# Antibody mutations against a Flavobacteriaceae methylated-DNA-[protein]-cysteine S-methyltransferase DNA binding domain-containing protein

Target sequence: MKSPKIVAVPEKMQKYYGTGSMLHPEIGMVEEAIALVPFGKVITIDTLARALAQTYGADVTCPLRIGNHLKRLSKTASQLPFWRVVRTDGYLIKFDNWEYWATVLAKEGFVLKFTKSNQVKVGMQSHQLFQFSIGGADH

Starting Fv, numbered sequentially along each chain: VH: EVKLVESGGGLVKPGGSLKLSCAASGFPFEKYIMSWVRQTADKRLEWVASILGESIPLYSGSVKGRFTISRDIARNILYLQMSSLRSEDTAMYYCARVEPGIFGFAYWGQGTLVTVSA VL: DVVVTQTPLSLPVSLGDQASISCRSSQSLVDADGDSLLEWYLQKPGQSPKLLIYKASNRFSGVPDRFSGSGSGTDFTLKISRVEAEDLGVYYCFQEKHLPHTFGGGTKLEIK

A model of the two together, with the target as the first chain:
């Protein structure tokens, strides 16, 4: 596993993330985190980003890199539960083959709502949201 | 009490079209994945298609491009539009409900017979 | 397509016998949570199929405990500890880990 890249938050992003440090996560970090998300639960990108930043000692995590890694996992037919990660606003991430992954989430007990803009809102109750333990797995 | 009743089967020539219906009652229809499963005369079973919500379909390779699964949520009716029918499409067609969590087909209709013959 | 092979094709029994039906998948049926996505169905004469077992080993509601499923990955078994007349019919296994979802060819359980 390569050492994590921590960089300054780019100036164009400081309006949203502040002036601190940003983690550029590697795919293995995303893999380890999503492997913990069990059947019937989902995690939003912002919750995942916050957990990675906390684990690796950064103020924030780059959400675009998280999204790119999830897309790579979907394309390589990964067994890891990348479909249990949703957008921060609660919408399904449109991977290749996203219709199939929508049916998988419905089978896991999520109520899905379809919008006119061809987006899928993942209805979730508090017990369906995954939260990491404080300190993660490193202690 | 969950109830599924298929209709619309019949005799049709090769290349023809037929639309099957499945009337559903006793459950919140829109919340369930619904499926069509068929059984040929030799008793073999084949999954045909499934639908989630109003318009998320999945198809078997044998019917993709020829069959369209759809549903009318307001009327609790599942449909299967069949076109370019072939003799190998001759079967008893069952409507089935997919159970969340366990994934199996726990509820089936009685079936409707489709015969494709010259 | 994932091939699911059932053996035997026909299983003659006497009432009260133990019966065992095998199902083998050409690919692993294990999902991300460690469950094998294999089901067993019984179709009695003149009836629609009925779900017996889901996720390889779990009895569906109302299924008698004389039915048991076992196995994981690619090899699965359905056992009936003491066959009754109401158990006669055709048994099917079904995989839904892979698209397209596929049934086995069936095993006819019949009186010898």
């Amino acid at each position: 596993m390569k050492s994590p890249k921590i960089v300054a938050v780019p100036e164009k992003m400081q309006k949203y993330y502040g002036t601190g440090s940003m983690l550029h996560p590697e795919i293995g970090m995303v893999e380890e985190a999503i492997a913990l998300v069990p059947f019937g639960k989902v995690i939003t990108i912002d919750t995942l980003a916050r957990a990675l930043a906390q684990t690796y000692g950064a103020d924030v995590t780059c959400p675009l890199r998280i999204g790119n890694h999830l897309k790579r996992l979907s394309k390589t037919a990964s067994q890891l539960p990348f479909w249990r990660v949703v957008r921060t606003d609660g919408y399904l991430i449109k991977f290749d083959n996203w219709e199939y992954w929508a049916t998988v989430l419905a089978k896991e007990g999520f109520v899905l709502k379809f919008t006119k803009s061809n987006q899928v809102k993942v209805g979730m109750q508090s017990h369906q949201l995954f939260q990491f333990s404080i300190g993660g797995a490193d202690h | 009490e969950v109830k599924l009743v298929e209709s619309g089967g019949g005799l049709v020539k090769p290349g023809g079209s037929l639309k099957l219906s499945c009337a559903a009652s006793g459950f919140p229809f829109e919340k369930y994945i619904m499926s069509w499963v068929r059984q040929t005369a030799d008793k073999r079973l084949e999954w045909v298609a499934s639908i989630l919500g109003e318009s998320i379909p999945l198809y078997s390779g044998s019917v993709k491009g020829r069959f369209t699964i759809s549903r009318d949520i307001a009327r609790n009716i599942l449909y299967l539009q069949m076109s370019s029918l072939r003799s190998e499409d001759t079967a008893m067609y069952y409507c089935a409900r997919v159970e969340p969590g366990i994934f199996g087909f726990a509820y089936w209709g009685q079936g409707t017979l489709v015969t494709v013959s010259a | 397509d994932v091939v699911v092979t059932q053996t035997p094709l026909s299983l003659p029994v006497s009432l009260g016998d133990q019966a065992s039906i095998s199902c083998r998948s050409s690919q692993s049926l294990v999902d991300a949570d460690g469950d094998s996505l294999l089901e067993w169905y019984l179709q009695k004469p003149g009836q629609s199929p009925k779900l017996l077992i889901y996720k390889a080993s779990n009895r569906f509601s109302g299924v008698p405990d004389r039915f048991s499923g076992s196995g994981s990955g690619t090899d699965f078994t359905l056992k009936i500890s003491r066959v009754e007349a109401e158990d006669l019919g055709v048994y099917y296994c079904f995989q839904e880990k892979h698209l397209p979802h596929t049934f086995g060819g069936g095993t006819k359980l019949e009186i010898k």

All structures and changes in binding here are computed rather than measured.

## Design 1: VH L to D at position 52, VH P to D at position 100

The annotation for these two aspartates reads: probably a much worse binder. In the parent sequence, VH L52 in CDR-H2 rests on target A102, T103, A106 and L112, while VH P100 in CDR-H3 only grazes target A106 and K107. The variant has no reliable pose. Burying a charge against the largely nonpolar patch under VH 52 is a plausible cost.

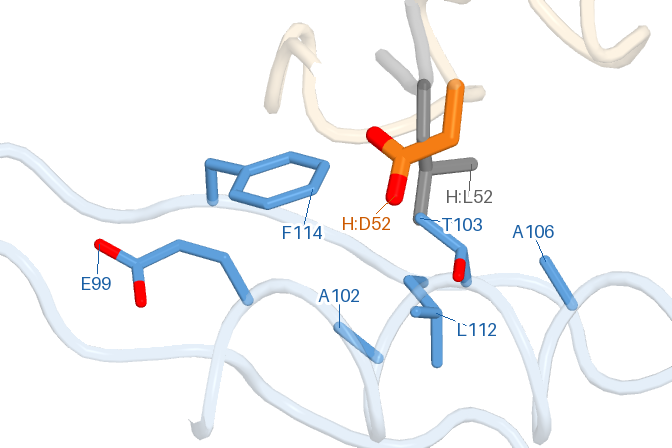
VH L to D at position 52 near target A102, T103, A106 and L112, overlaid on the parent pose, with the old side chain gray, the new one orange and target residues blue. These views use one predicted model apiece and draw its polar contacts as dashes; only those that persist from model to model count as bonds in the text.

## Design 2: VH I to K at position 56, VH F to E at position 103

Compared with the parent sequence, the binder carrying VH K56 and VH E103 shows a large predicted loss of affinity. VH I56 lies against target W98, E99 and F114, and VH F103 against target F39 and K107. Opposite charges are available to both new residues, yet the complex cannot be placed with confidence. Nonpolar packing may matter more here than charge pairing.

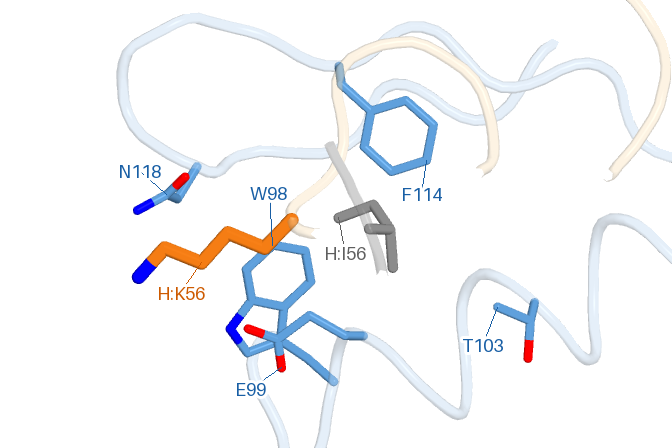
VH I to K at position 56, with target W98, E99 and F114.

## Design 3: VH L to Y at position 52, VH G to Y at position 101

Swapped into the parent sequence, the two tyrosines boost predicted binding. VH Y52 keeps the leucine's packing on target A106 and L112, gives up target A102 and T103, and adds a hydrogen bond to the target L112 backbone. VH Y101 retains the glycine's backbone-to-backbone hydrogen bond with target K107, and its ring reaches target F39, E108 and G109.

Elsewhere, VH P100 settles against target K107, VH I56 loses target F114, and VL D33 comes near the like charge of target E108. The new packing and hydrogen bond presumably outweigh these costs, though neither tyrosine can be credited alone. Both enter the parent sequence.

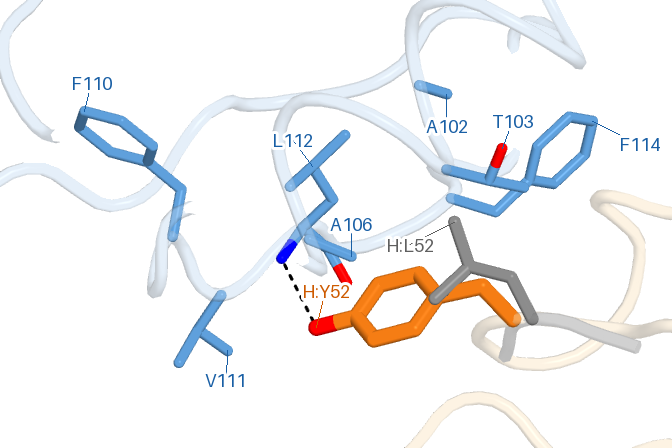
VH L to Y at position 52, with target A102, T103, A106 and L112.

## Design 4: VH S to D at position 55, VL A to S at position 32

There is reason to expect that VH D55 with VL S32 makes binding much weaker. VH S55 only brushes target F114, and VL A32 in CDR-L1 sits on target W83. No dependable pose emerges. Both mutations raise polarity beside an aromatic ring, which may be unfavorable, but such sparse contacts do not explain the size of the loss.

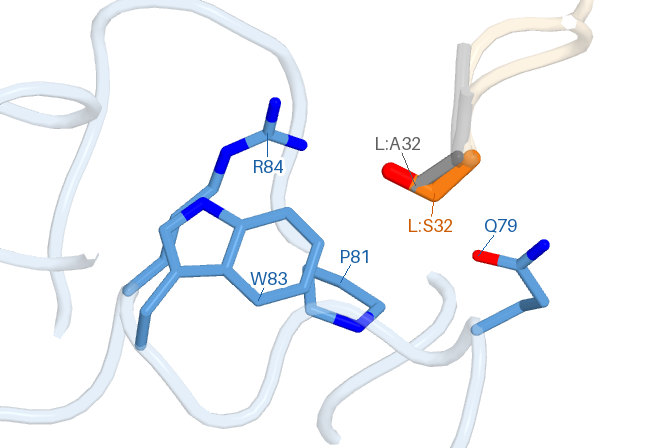
VL A to S at position 32, overlaid on the parent pose near target P81 and W83.

## Design 5: VH Y to W at position 52, VH S to F at position 55

For the variant with VH W52 and VH F55, binding probably deteriorates sharply. Tryptophan lacks the hydroxyl with which VH Y52 likely bonds to the target L112 backbone, and phenylalanine adds bulk where VH S55 hardly meets target F114. The pose becomes uncertain. Two larger rings may crowd CDR-H2.

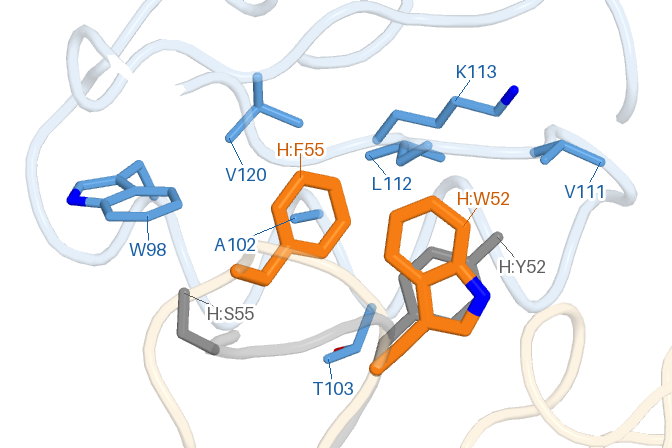
VH Y to W at position 52 and S to F at position 55, overlaid on the parent pose near target W98, A102 and L112.

## Design 6: VL V to L at position 30, VL H to F at position 101

VL L30 with VL F101 is annotated as probably a better binder. VL V30 only skims target Q79, whereas VL L30 makes a backbone hydrogen bond with it. In CDR-L3, VL H101 has marginal contact with target Y100 and K107, whereas VL F101 packs against target Y100, a natural partner for a nonpolar ring. The like-charge approach of VL D33 to target E108 also disappears. Any of these may contribute, and both mutations are carried forward.

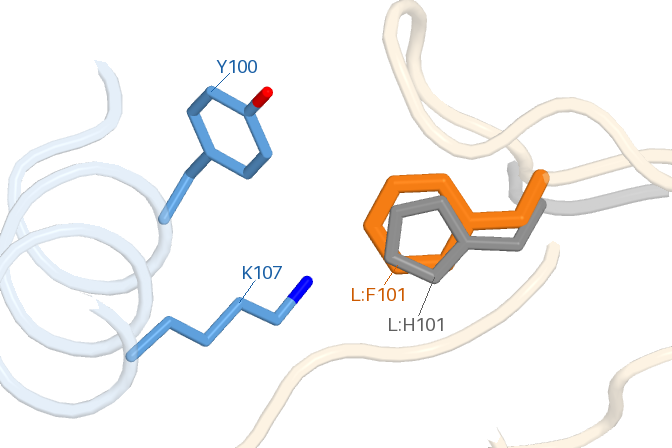
VL H to F at position 101, with target Y100 and K107.

## Design 7: VH Y to L at position 52, VH Y to G at position 101

Relative to the parent sequence, the binder reverting to VH L52 and VH G101 shows a steep drop in predicted affinity. The leucine regains target A102 and T103 but loses the hydrogen bond to target L112. The glycine keeps the backbone bond to target K107 but cannot cover target F39, E108 and G109. The tyrosines evidently remain valuable as a pair alongside the new VL residues.

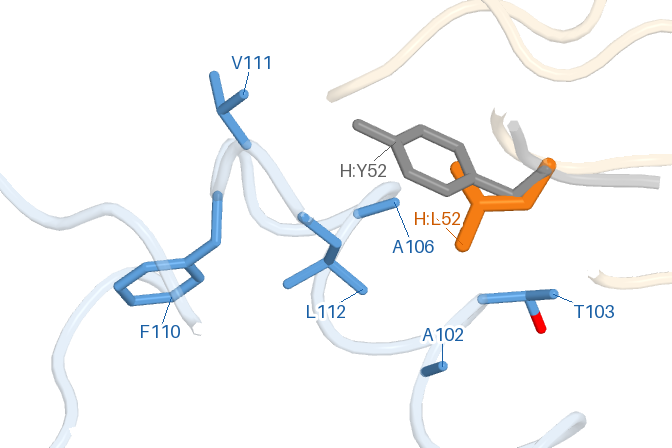
VH Y to L at position 52, with target A102, T103, A106 and L112.

## Design 8: VH I to E at position 33, VL L to Q at position 30

Introduced into the parent sequence, VH E33 and VL Q30 severely impair predicted binding. VH I33 in CDR-H1 contacts target T103, A106 and K107, and VL L30 has its backbone bond with target Q79. The variant finds no trustworthy pose. Glutamate might pair with target K107, but stripping water from its charge against the helix could cost more than that returns.

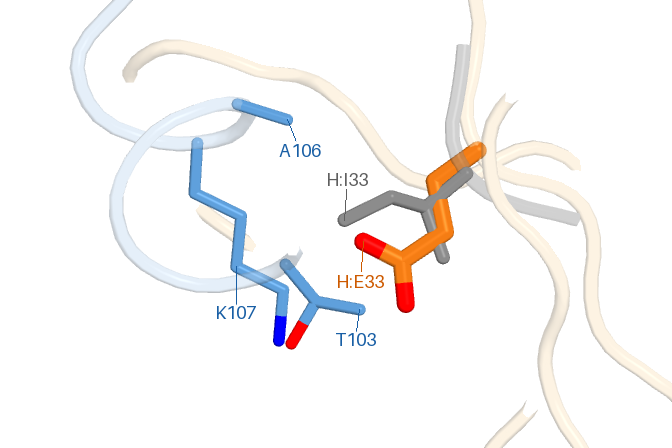
VH I to E at position 33, with target T103, A106 and K107.

## Design 9: VH Y to T at position 101, VL D to S at position 33

VH T101 together with VL S33 is expected to make binding much weaker. The threonine holds on to target F39 and the K107 backbone but no longer reaches target E108 or G109. VL S33 replaces the aspartate's salt bridge to target R84 with a neutral hydrogen bond and stops packing on target F39. VH P100 also loses target K107, and VL L30 its bond to target Q79. Smaller polar residues seem to preserve too little of the interface.

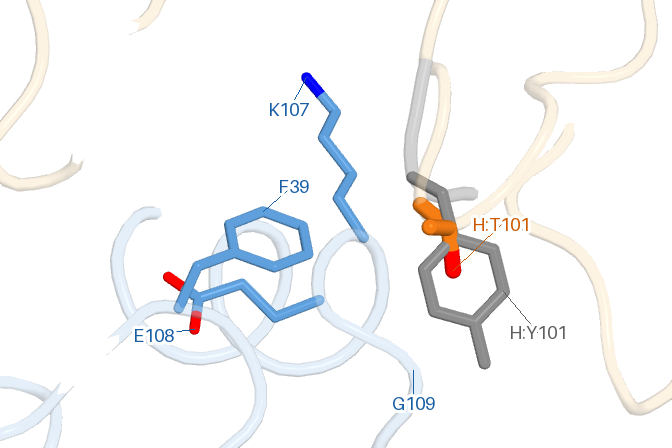
VH Y to T at position 101, with target F39, K107, E108 and G109.

## Design 10: VH Y to S at position 52, VH P to S at position 57

For the double-serine variant, binding probably falls off steeply. The antibody adopts a different pose, in which VH S52 contacts target Y16 and bonds to its backbone, away from target A106 and L112. VH P57 only grazes target E99, and VH S57 has no stable contact. Removing both the ring and the proline's rigidity may unseat CDR-H2.

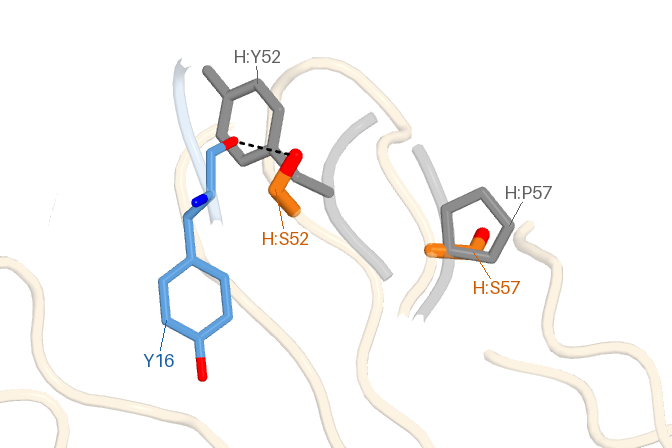
VH Y to S at position 52 and P to S at position 57 near target Y16, with the parent binder overlaid on the new pose.

## Design 11: VH I to V at position 33, VH P to R at position 100

The annotation for VH V33 with VH R100 is probably a better binder. The shorter valine keeps target T103 but releases target A106 and K107. VH R100 trades the proline's packing on target K107 for contact with target G109 and a hydrogen bond to its backbone. Arginine is long and rich in hydrogen-bond donors, which may suit this loop just past the target helix. The separate contributions are unknown, and both mutations join the parent sequence.

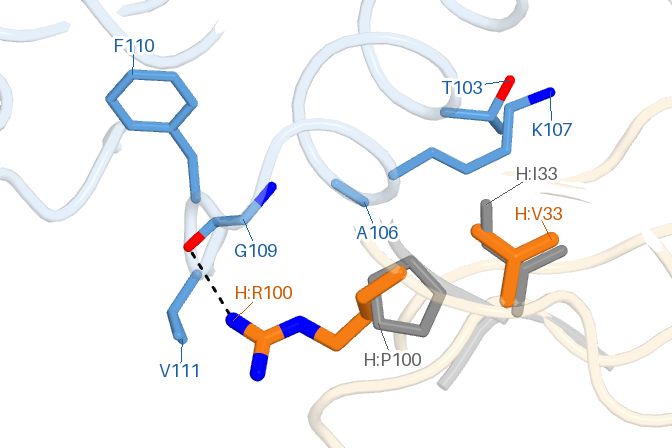
VH I to V at position 33 and P to R at position 100, with target T103, A106, K107 and G109.

## Design 12: VL K to L at position 55, VL E to G at position 96

Against the parent sequence, the binder carrying VL L55 and VL G96 shows a large loss of modelled affinity. VL K55 in CDR-L2 scarcely meets target F39, but VL E96 forms a salt bridge with target K107. The variant's pose is unresolved. Leaving that enclosed lysine without its counter-charge is the likelier cause.

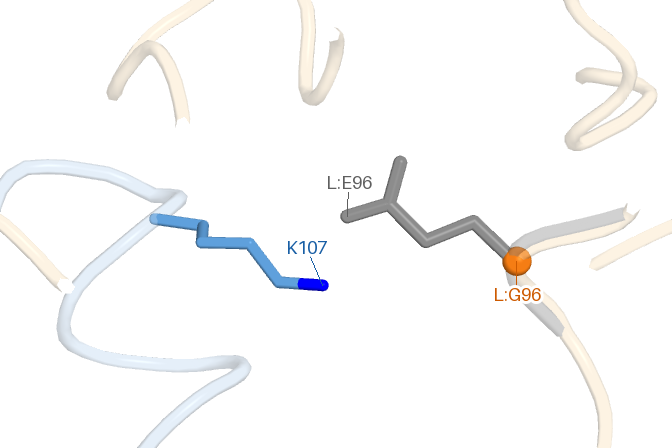
VL E to G at position 96, overlaid on the parent pose beside target K107.

## Design 13: VH L to I at position 58, VL F to P at position 101

Placed in the parent sequence, VH I58 and VL P101 greatly impair predicted binding. VH L58 lies across target E99, Y100 and T103, and VL F101 also meets target Y100. No convincing pose remains. Isoleucine branches closer to the backbone and proline removes a ring contact, so the fit around target Y100 may suffer from both sides.

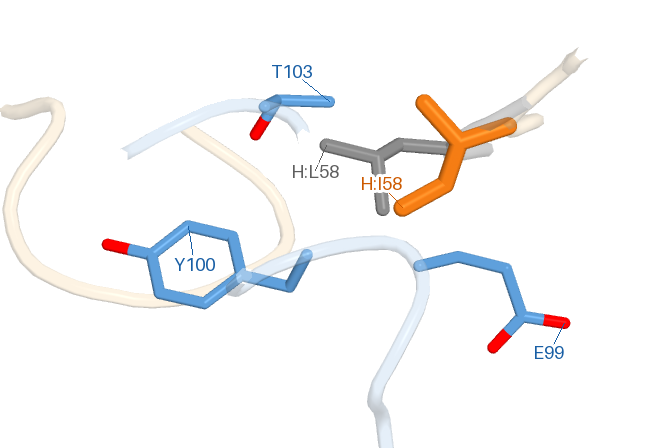
VH L to I at position 58, with target E99, Y100 and T103.

## Design 14: VH V to I at position 33, VH Y to R at position 52

There is reason to expect far weaker binding with VH I33 and VH R52. The parent's VH V33 touches target T103, and VH Y52 covers target A106 and L112. The variant cannot be positioned reliably. Earlier parent sequences accommodate VH I33, so suspicion falls mainly on the arginine's charge over a nonpolar patch.

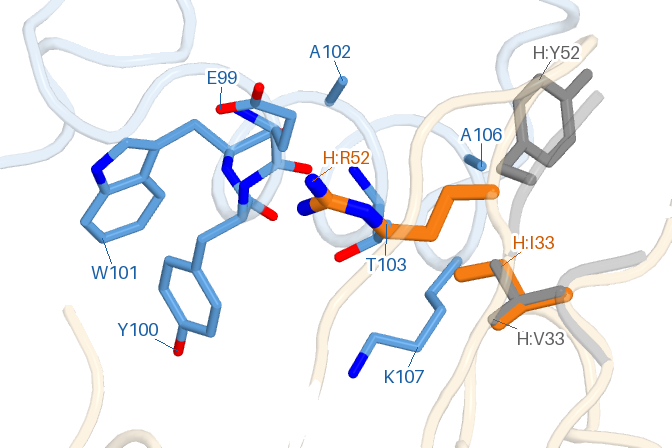
VH V to I at position 33 and Y to R at position 52, overlaid on the parent pose near target T103 and A106.

## Design 15: VH V to T at position 33, VH Y to L at position 52

For the variant with VH T33 and VH L52, binding probably worsens greatly. Threonine is shaped like valine but is more polar, and the packing on target T103 fades to glancing contact with target T103 and A106. Leucine covers target A102, T103, A106 and L112 without the backbone hydrogen bond, and VH S55 loses the packing it now has on target F114. Leucine's broader reach apparently does not offset these losses.

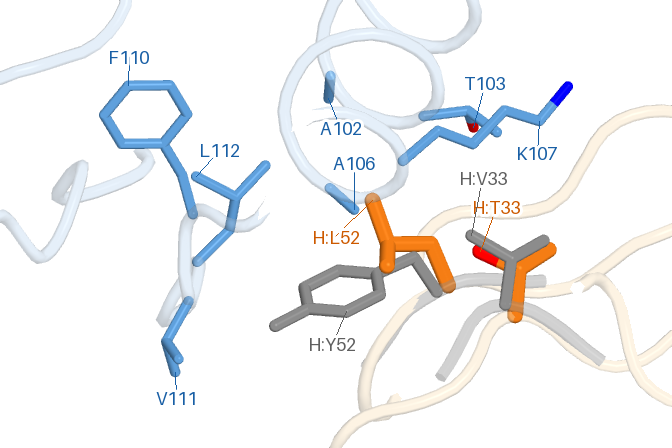
VH V to T at position 33 and Y to L at position 52, with target A102, T103, A106 and L112.

## Design 16: VH Y to N at position 52, VH L to I at position 58

VH N52 with VH I58 is annotated as probably a much worse binder. Asparagine can form hydrogen bonds but is likely too short and polar to replace the tyrosine on target A106 and L112. Isoleucine again reshapes the side chain facing target E99, Y100 and T103. With no credible pose, the two effects cannot be separated.

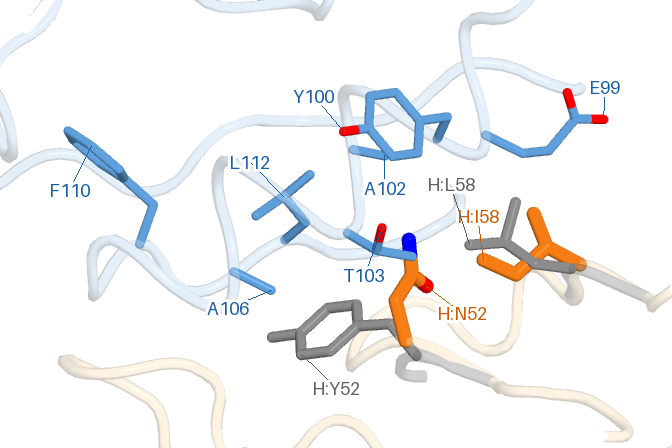
VH Y to N at position 52 and L to I at position 58, overlaid on the parent pose near target Y100, T103, A106 and L112.

## Design 17: VH E to D at position 99, VL D to W at position 31

In comparison to the parent sequence, the binder carrying VH D99 and VL W31 shows essentially no change in predicted affinity. Either acid at VH 99 only brushes target K107. VL D31 hardly reaches target Q79, whereas VL W31 packs against target W83, Y100, W101 and V104. VH F103 also gains target E108, VL L30 packs on target Q79, and VL E96 adds a backbone hydrogen bond with target Y100. The contacts do not explain why this brings no gain. Neither mutation is kept.

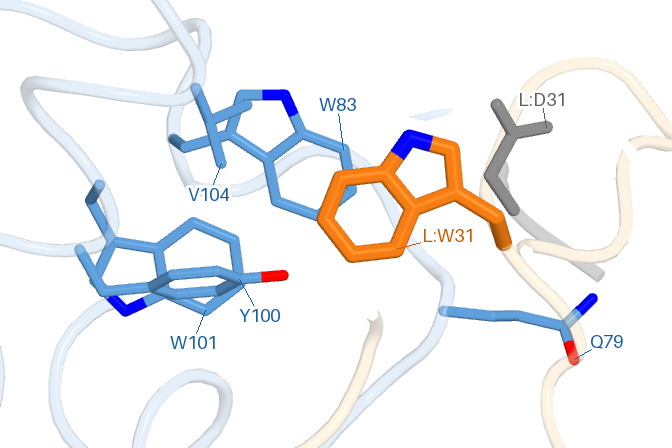
VL D to W at position 31, with target W83, Y100, W101 and V104.

## Final sequence

Design 11 is the best overall, with a confidently modelled interface and much stronger predicted binding than the start. It combines the mutations of designs 3, 6 and 11.

Final Fv: VH: EVKLVESGGGLVKPGGSLKLSCAASGFPFEKYVMSWVRQTADKRLEWVASIYGESIPLYSGSVKGRFTISRDIARNILYLQMSSLRSEDTAMYYCARVERYIFGFAYWGQGTLVTVSA VL: DVVVTQTPLSLPVSLGDQASISCRSSQSLLDADGDSLLEWYLQKPGQSPKLLIYKASNRFSGVPDRFSGSGSGTDFTLKISRVEAEDLGVYYCFQEKHLPFTFGGGTKLEIK

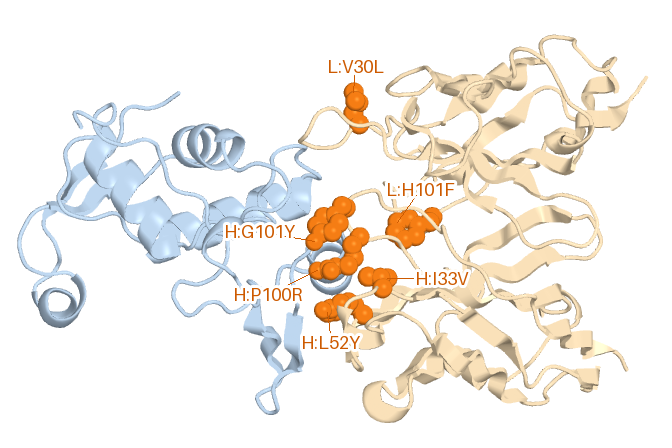
The final complex, with the target pale blue, the binder pale orange and side chains that differ from the start as orange spheres.

## What this target wants from a binder

The predictions favor nonpolar cover along the target helix from W98 to E108: VH V33 on target T103, VH I56 on target W98, E99, A102 and V120, and VH L58, VL L99 and VL F101 around target Y100. Target K107 is best served by packing from VH V98 and F103 plus a salt bridge from VL E96.

Just beyond the helix, they favor large side chains and hydrogen bonds to the target backbone: VH Y52 to target L112, VH R100 to target G109, and VH Y101 to target K107 through its own backbone, with its ring on target F39. In CDR-L1, the preferred set is VL L30 by target Q79, a small nonpolar VL A32 on target P81 and W83, and an acidic VL D33 opposite target R84.

They disfavor charges at VH 33, 52, 56 and 103, replacing either VH tyrosine, isoleucine at VH 58, and removing either salt bridge. Extra contacts alone do not assure a predicted gain. Because every design changes two residues, these preferences for single positions remain inferences.